Scientist: The target is a bacterial IclR family transcriptional regulator: MYTKDKTGIVMVGRAMEILDYLAGKDKPVGISEMAKDLSLPKATVFRLLNSLEEWNAVECSENEGYQLGCFLIKLGRSASKDLHLIDICKPYMDRIMKEVDENVNLAIEYENAMLSIYSTYSNSSVLSIKTIPISPMYCSAIGKAALAYYDDEKLAAYFKRQDLRKRTAKTIITREAFEKERERIRESGLAYDDEEYEEGLFCMATPLFNAEGAVVACISVSGGYGRMMAKKEKVAEVLRQAKEFIEIYTESMDRFEL

The starting nanobody, numbered sequentially, is: EVQLVESGGGLVQAGGSLRLSCAASGFTFSENVMYWYRQAPGKQRVVVAVILPNGFTYYSNSVKGRFTISRDNAKNTVYLQMNSLKPEDTAVYYCARKPPGGHPADRHWGQGTQVTVSS

Backbone model:
Amino acid sequence: MYTKDKTGIVMVGRAMEILDYLAGKDKPVGISEMAKDLSLPKATVFRLLNSLEEWNAVECSENEGYQLGCFLIKLGRSASKDLHLIDICKPYMDRIMKEVDENVNLAIEYENAMLSIYSTYSNSSVLSIKTIPISPMYCSAIGKAALAYYDDEKLAAYFKRQDLRKRTAKTIITREAFEKERERIRESGLAYDDEEYEEGLFCMATPLFNAEGAVVACISVSGGYGRMMAKKEKVAEVLRQAKEFIEIYTESMDRFEL
Amino acid sequence: EVQLVESGGGLVQAGGSLRLSCAASGFTFSENVMYWYRQAPGKQRVVVAVILPNGFTYYSNSVKGRFTISRDNAKNTVYLQMNSLKPEDTAVYYCARKPPGGHPADRHWGQGTQVTVSS
Repeated sequence: MYTKDKTGIVMVGRAMEILDYLAGKDKPVGISEMAKDLSLPKATVFRLLNSLEEWNAVECSENEGYQLGCFLIKLGRSASKDLHLIDICKPYMDRIMKEVDENVNLAIEYENAMLSIYSTYSNSSVLSIKTIPISPMYCSAIGKAALAYYDDEKLAAYFKRQDLRKRTAKTIITREAFEKERERIRESGLAYDDEEYEEGLFCMATPLFNAEGAVVACISVSGGYGRMMAKKEKVAEVLRQAKEFIEIYTESMDRFEL
Repeated sequence: EVQLVESGGGLVQAGGSLRLSCAASGFTFSENVMYWYRQAPGKQRVVVAVILPNGFTYYSNSVKGRFTISRDNAKNTVYLQMNSLKPEDTAVYYCARKPPGGHPADRHWGQGTQVTVSS
């Protein structure tokens, strides 16, 4: 969701939209489909793709369309060379997935949403869930884990948003209703998405703290309701274990940076 | 009331061994993560070893292979066996506990026990 107020060259913004769109696709995408989905003229999409292709930011698969190109790997490596969070978390997240065989996600708070920065996926499901890389905080386990540690003013401001909606009968959309949930999360160290985002889904998450006690990221385990409920106690155990090990690094350092 | 009482510190020559003990009360010991920290003069308190309820352990690189953390849930006691001690191991050693998944502010500390390693 690239919807921020932008002051600048419109075509740069549209190039970013194309890149973000392609990042969310499992297969190369043709110009006609892309133009339709982005509500852009085909000629505009064509010109943007040609320019991006010149930089190897996109590439064209023979008869199948466009996908992200290798230049973005270079940019991503450069942008993340001082970010150690993924390197610290990855071994523990991989272990969680191996022990419970459900999807594991690492996310950071960015502009009052949760930005996924690393995920591992269940080995036993060929139909992996397509995940949008940004999720709402109020109705996701990973987001509620972070919201529970917002100060009172920031939390109140969050719940004044116009885009909070009941996605299910269980979705919490008010500051007052969230207070009980915040207390539970702080007491247990775990946040639950008990069919709040979507019926049939159950998610569990825990916050990761730095040396100052601030939330720097959250880790979640997500799966179908029945599978997750059958493993609920095991998932809680492995999440807490991973949190404790990761926090050894973050609490032992003067600073933990993304 | 949570209480953690360390014992077993003292003066030892380099290459020697000490065994620290931490007697715990006031919480369900078997369900808690137990830590040993140390604080050298003028330095920040840093983690040395961790033991989880399921027995899994972690060691800082500076002590790995020389120190062993263990727990006895029947005695509500956590131990630190320190072998091949070096002058750099000189510090006040603290026992700590944190509820699983808890916030750093929920951590409880013992009073500490001095370990001095002479060259």

Colleague: All structures and binding outcomes here are computed predictions, not measurements.

Scientist: Does G101E, in the binder's CDR3, sacrifice binding strength?

Colleague: Yes, predicted strength falls. Gly101 hydrogen bonds through its backbone to the target's Glu244, whereas the variant has no reliable pose. Added bulk or a negative charge near Glu244 may be responsible. The starting design remains our template.

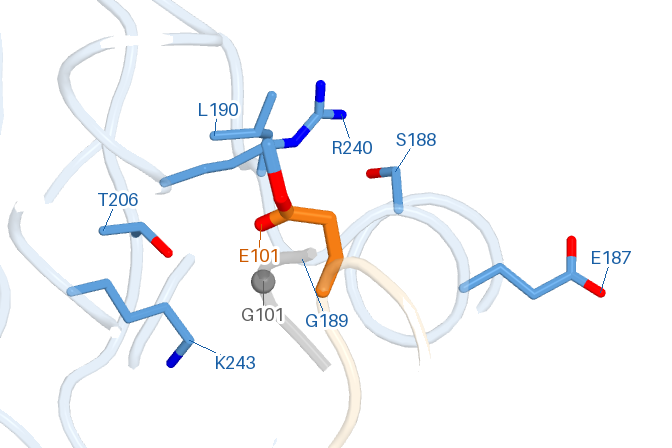
G101E near target Ser188, Arg240 and Lys243, with the old side chain gray, the new one orange and target residues blue. Dashes in these pictures mark polar contacts in a single prediction; the text goes by what most predictions agree on, which may be fewer bonds.

Scientist: Is the N54H version a better binder than the template?

Colleague: No, it is predicted to be poorer, so Asn54 stays. This CDR2 asparagine hydrogen bonds to target Gln241. With histidine the binder cannot be placed with confidence, which leaves the cause unclear.

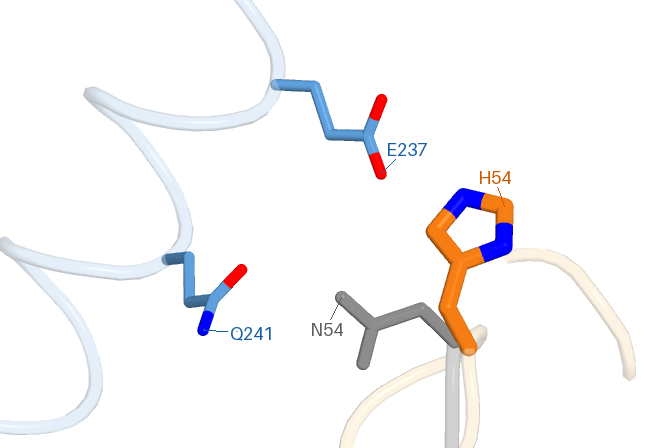
N54H laid onto the template's pose, beside target Glu237 and Gln241.

Scientist: Is binding diminished in the H103Y+P104I variant?

Colleague: Yes, modelled binding is diminished, and neither change is kept. Both original CDR3 residues rest against target Phe209 and Gly213, and His103 also meets Tyr149 and hydrogen bonds to the Gly213 backbone. The larger replacements may not fit, but their pose is uncertain.

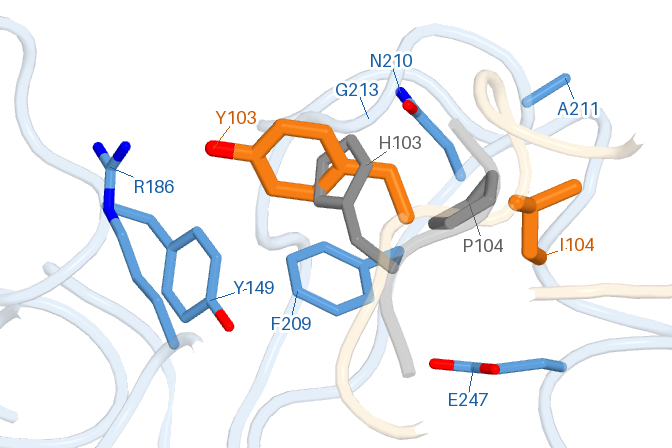
H103Y+P104I with target Tyr149, Phe209 and Gly213.

Scientist: Does P100Q show enhanced affinity over the template?

Colleague: Yes, predicted affinity is greatly enhanced, and this becomes the template. Pro100 in CDR3 only grazes target Ser188, Arg240 and Glu244, while glutamine packs against the latter two. The binder's Leu52 also gains contact with Glu244, although its Lys98 loses a salt bridge to target Glu247. A longer side chain and a freer backbone probably help the loop settle against this helix.

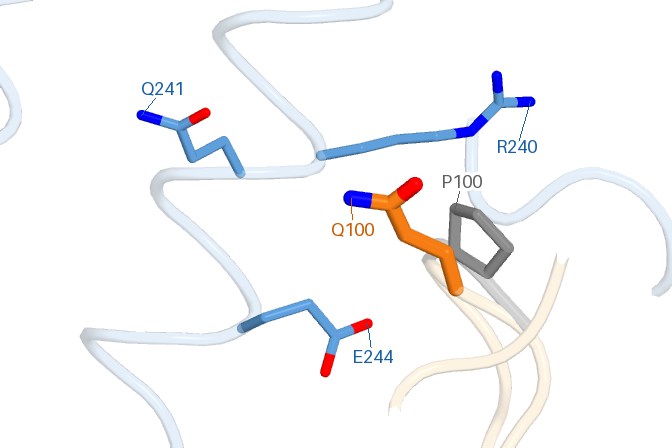
P100Q with target Arg240, Gln241 and Glu244.

Scientist: Does P99R cost any binding strength?

Colleague: No, computed strength is about the same. Pro99 in CDR3 hardly reaches target Glu244, while arginine lies against target Glu187 and hydrogen bonds to its backbone. The new contacts bring no clear benefit, so the template keeps proline.

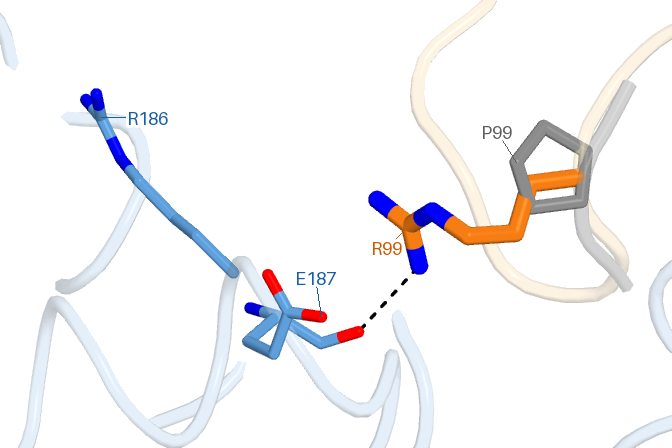
P99R with target Arg186 and Glu187.

Scientist: Does F56R+G102L make a better binder?

Colleague: No, a far poorer one is predicted, and the template stands. In CDR2, Arg56 retains the phenylalanine's contacts with target Gln241 and Phe245 but brings a positive charge close to target Arg95. In CDR3, Gly102 skims target Phe209, Lys243 and Glu244, whereas leucine leans on Ser188. Charge repulsion is plausible, though the leucine could also contribute.

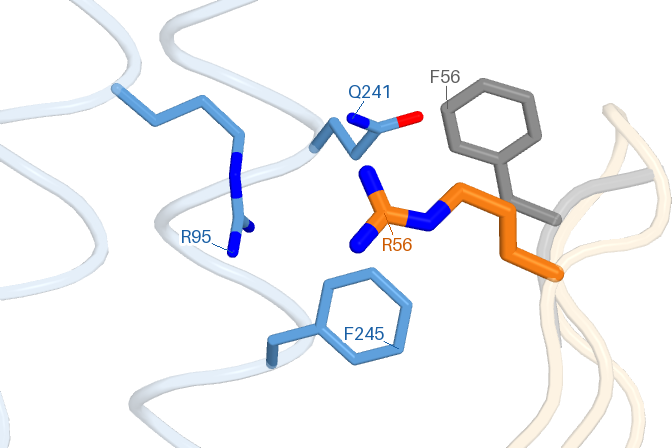
F56R with target Arg95, Gln241 and Phe245.

Scientist: Is binding diminished with F56E+Y58W, both in CDR2?

Colleague: No, it is predicted to be enhanced, and both changes join the template. Glu56 forms a salt bridge with target Arg95 while still touching Phe245. Trp58 covers target Phe245, Ile248 and Tyr249, as tyrosine does, and adds a hydrogen bond to Tyr249. Complementary charge, the broader ring or both may outweigh the lost hydrogen bond between binder Asn54 and target Gln241.

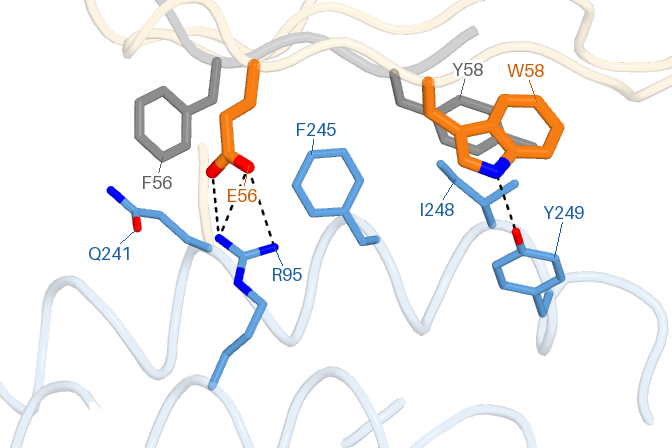
F56E+Y58W with target Arg95, Phe245, Ile248 and Tyr249.

Scientist: Does T57V+G101S raise affinity?

Colleague: No, expected affinity drops sharply, so both are discarded. Position 57 in CDR2 only brushes target Phe245 either way. Ser101 lacks the glycine's backbone bond to target Glu244 and sits loosely near Tyr149 and the stretch from Arg186 to Gly189. The binder's Leu52 and Gln100 also lose their packing against Glu244, suggesting a shifted fit that the restored bridge from Lys98 to target Glu247 cannot offset.

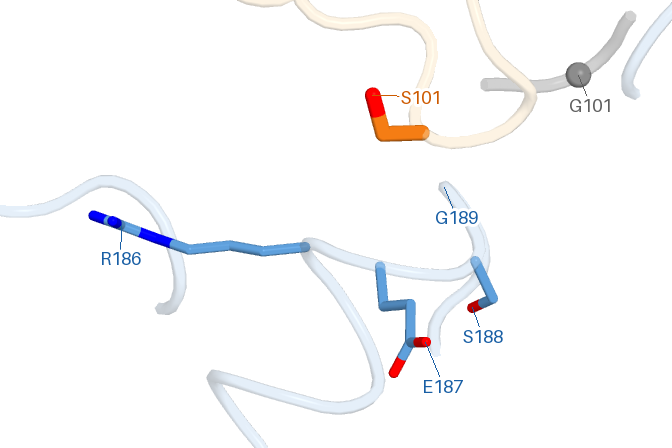
G101S near target Arg186, Glu187, Ser188 and Gly189, with the template laid onto the variant's pose.

Scientist: Does Y35R+G102S sacrifice strength?

Colleague: No, predicted strength improves, making this the template. Tyr35 in CDR1 has only marginal contact with target Glu244 by this point, while arginine forms a salt bridge with target Glu251. Ser102, like glycine, just skims target Phe209, Lys243 and Glu244. The charge pair on this acidic helix is the likelier explanation, but neither change is tested alone.

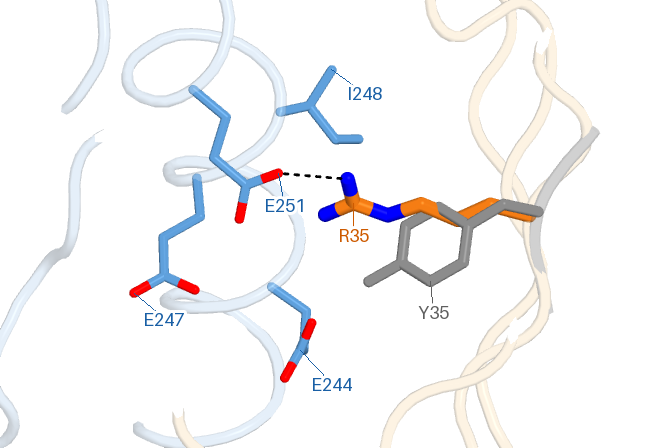
Y35R with target Glu244, Glu247, Ile248 and Glu251.

Scientist: Is the G101Y version better than that template?

Colleague: No, it is modelled as a much poorer binder, so glycine stays. Tyrosine contacts target Ser188 and Arg240 and hydrogen bonds to the latter. The binder's Arg35 and Lys98 even gain salt bridges to target Glu244 and Glu247, respectively. Yet the backbone bond to Glu244 is gone, and the loop geometry behind it may matter more than those additions.

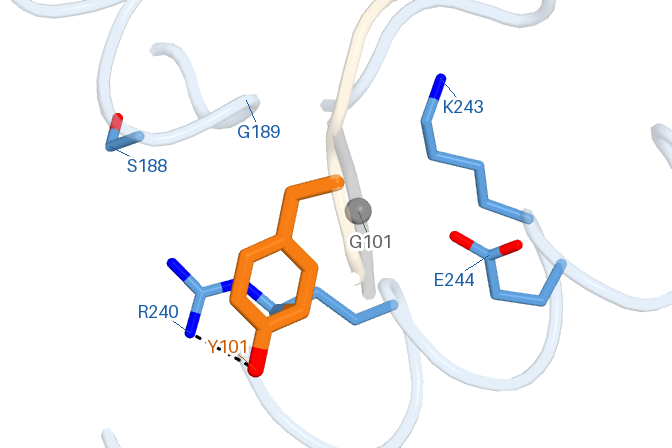
G101Y with target Ser188, Arg240 and Glu244.

Scientist: Is binding diminished in K98R+G101L?

Colleague: Yes, predicted binding is greatly diminished, and the template is unchanged. In CDR3, Arg98 trades the lysine's salt bridge with target Glu244 for bridges with Glu247 and Glu251, while approaching the positively charged Lys243. Leu101 exchanges the backbone bond for packing against target Leu190, Arg240 and Lys243. Either change could hurt, although every variant that replaces Gly101 fares worse.

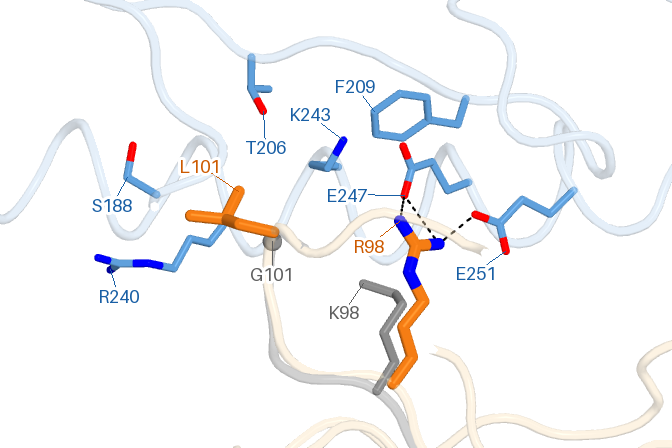
K98R+G101L with target Arg240, Lys243, Glu247 and Glu251.

Scientist: Does H103N show enhanced affinity?

Colleague: No, computed affinity is lower, so histidine remains. Asparagine preserves the contacts with target Phe209 and Gly213, including the backbone hydrogen bond, but no longer reaches Tyr149. That suggests the histidine ring supplies useful packing as well as a polar contact.

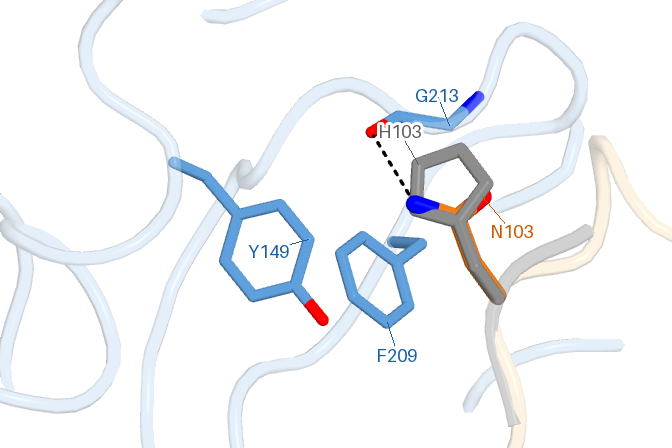
H103N with target Tyr149, Phe209 and Gly213.

Scientist: Does V33T+P104V give up binding strength?

Colleague: Yes, a large loss is predicted, and neither is carried forward. In CDR1, Val33 packs against target Glu244, whereas threonine hydrogen bonds to it. In CDR3, Val104 contacts target Glu251 in place of the proline's Phe209, and binder Lys98 regains its bridge to target Glu247. Losing proline's rigidity may unsettle the loop, but the two effects cannot be separated.

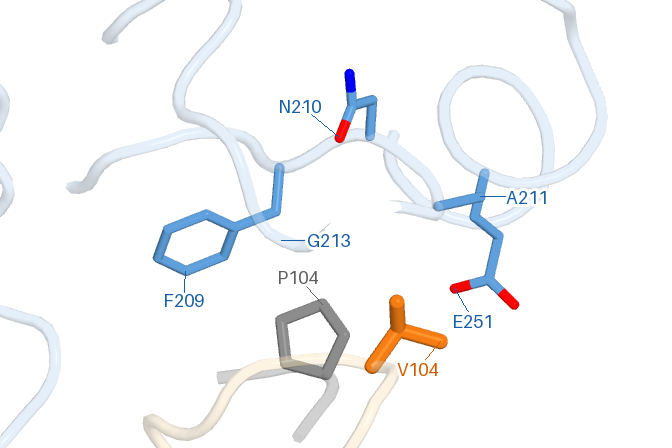
P104V with target Phe209, Gly213 and Glu251.

Scientist: Is T57L+H103W a better binder than the template?

Colleague: No, it is predicted to be far poorer and is set aside. Leu57, like threonine, scarcely meets target Phe245. Trp103 keeps contact with target Tyr149 but loses Phe209, Gly213 and the hydrogen bond, while binder Pro104 picks up target Ala211. Tryptophan may be too large for this site, though an effect of Leu57 cannot be excluded.

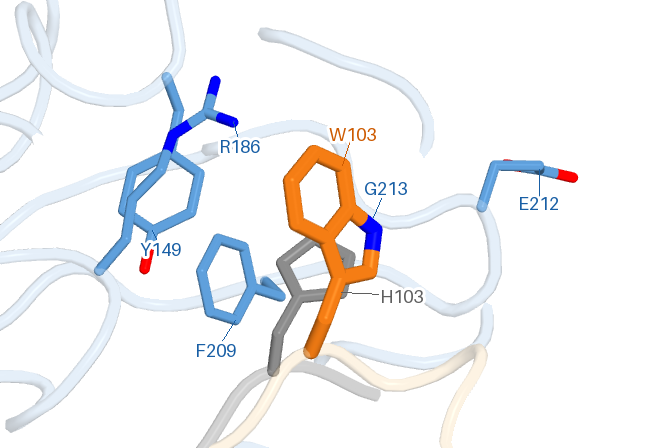
H103W with target Tyr149, Phe209 and Gly213.

Scientist: Which design ranks highest overall?

Colleague: The one carrying Y35R+F56E+Y58W+P100Q+G102S, which has a confidently modelled interface and is predicted to bind far better than the start: EVQLVESGGGLVQAGGSLRLSCAASGFTFSENVMRWYRQAPGKQRVVVAVILPNGETWYSNSVKGRFTISRDNAKNTVYLQMNSLKPEDTAVYYCARKPQGSHPADRHWGQGTQVTVSS

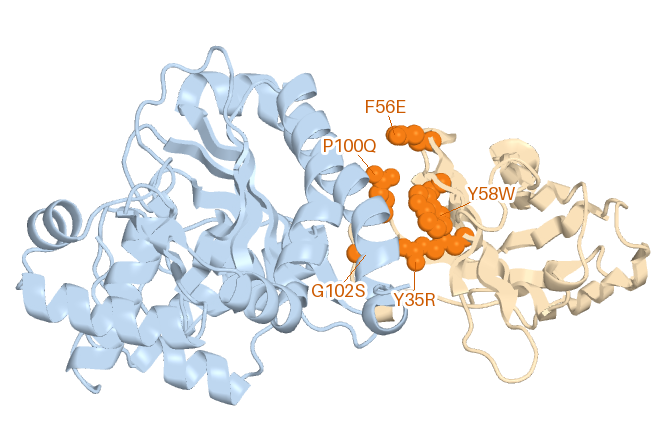
The whole final complex, with the target pale blue, the binder pale orange and side chains that differ from the start as orange spheres.

Scientist: What does this target want from a binder?

Colleague: The predictions favor surrounding target Glu244, with packing from the binder's Val33, Leu52 and Gln100, a salt bridge from Lys98 and a backbone hydrogen bond from Gly101. They favor hydrophobic side chains at binder positions 50 and 52 and an aromatic one at 58, together covering target Phe245, Ile248 and Tyr249. Charges are best matched, with Arg35 and Arg107 facing target Glu251, and Glu56 facing target Arg95. His103 and Pro104 suit the patch around target Phe209.

They disfavor any replacement tried for Gly101 or His103, as well as histidine at 54. A positive charge at 56 and the loss of Pro104 also look unfavorable, though that evidence comes only from paired changes.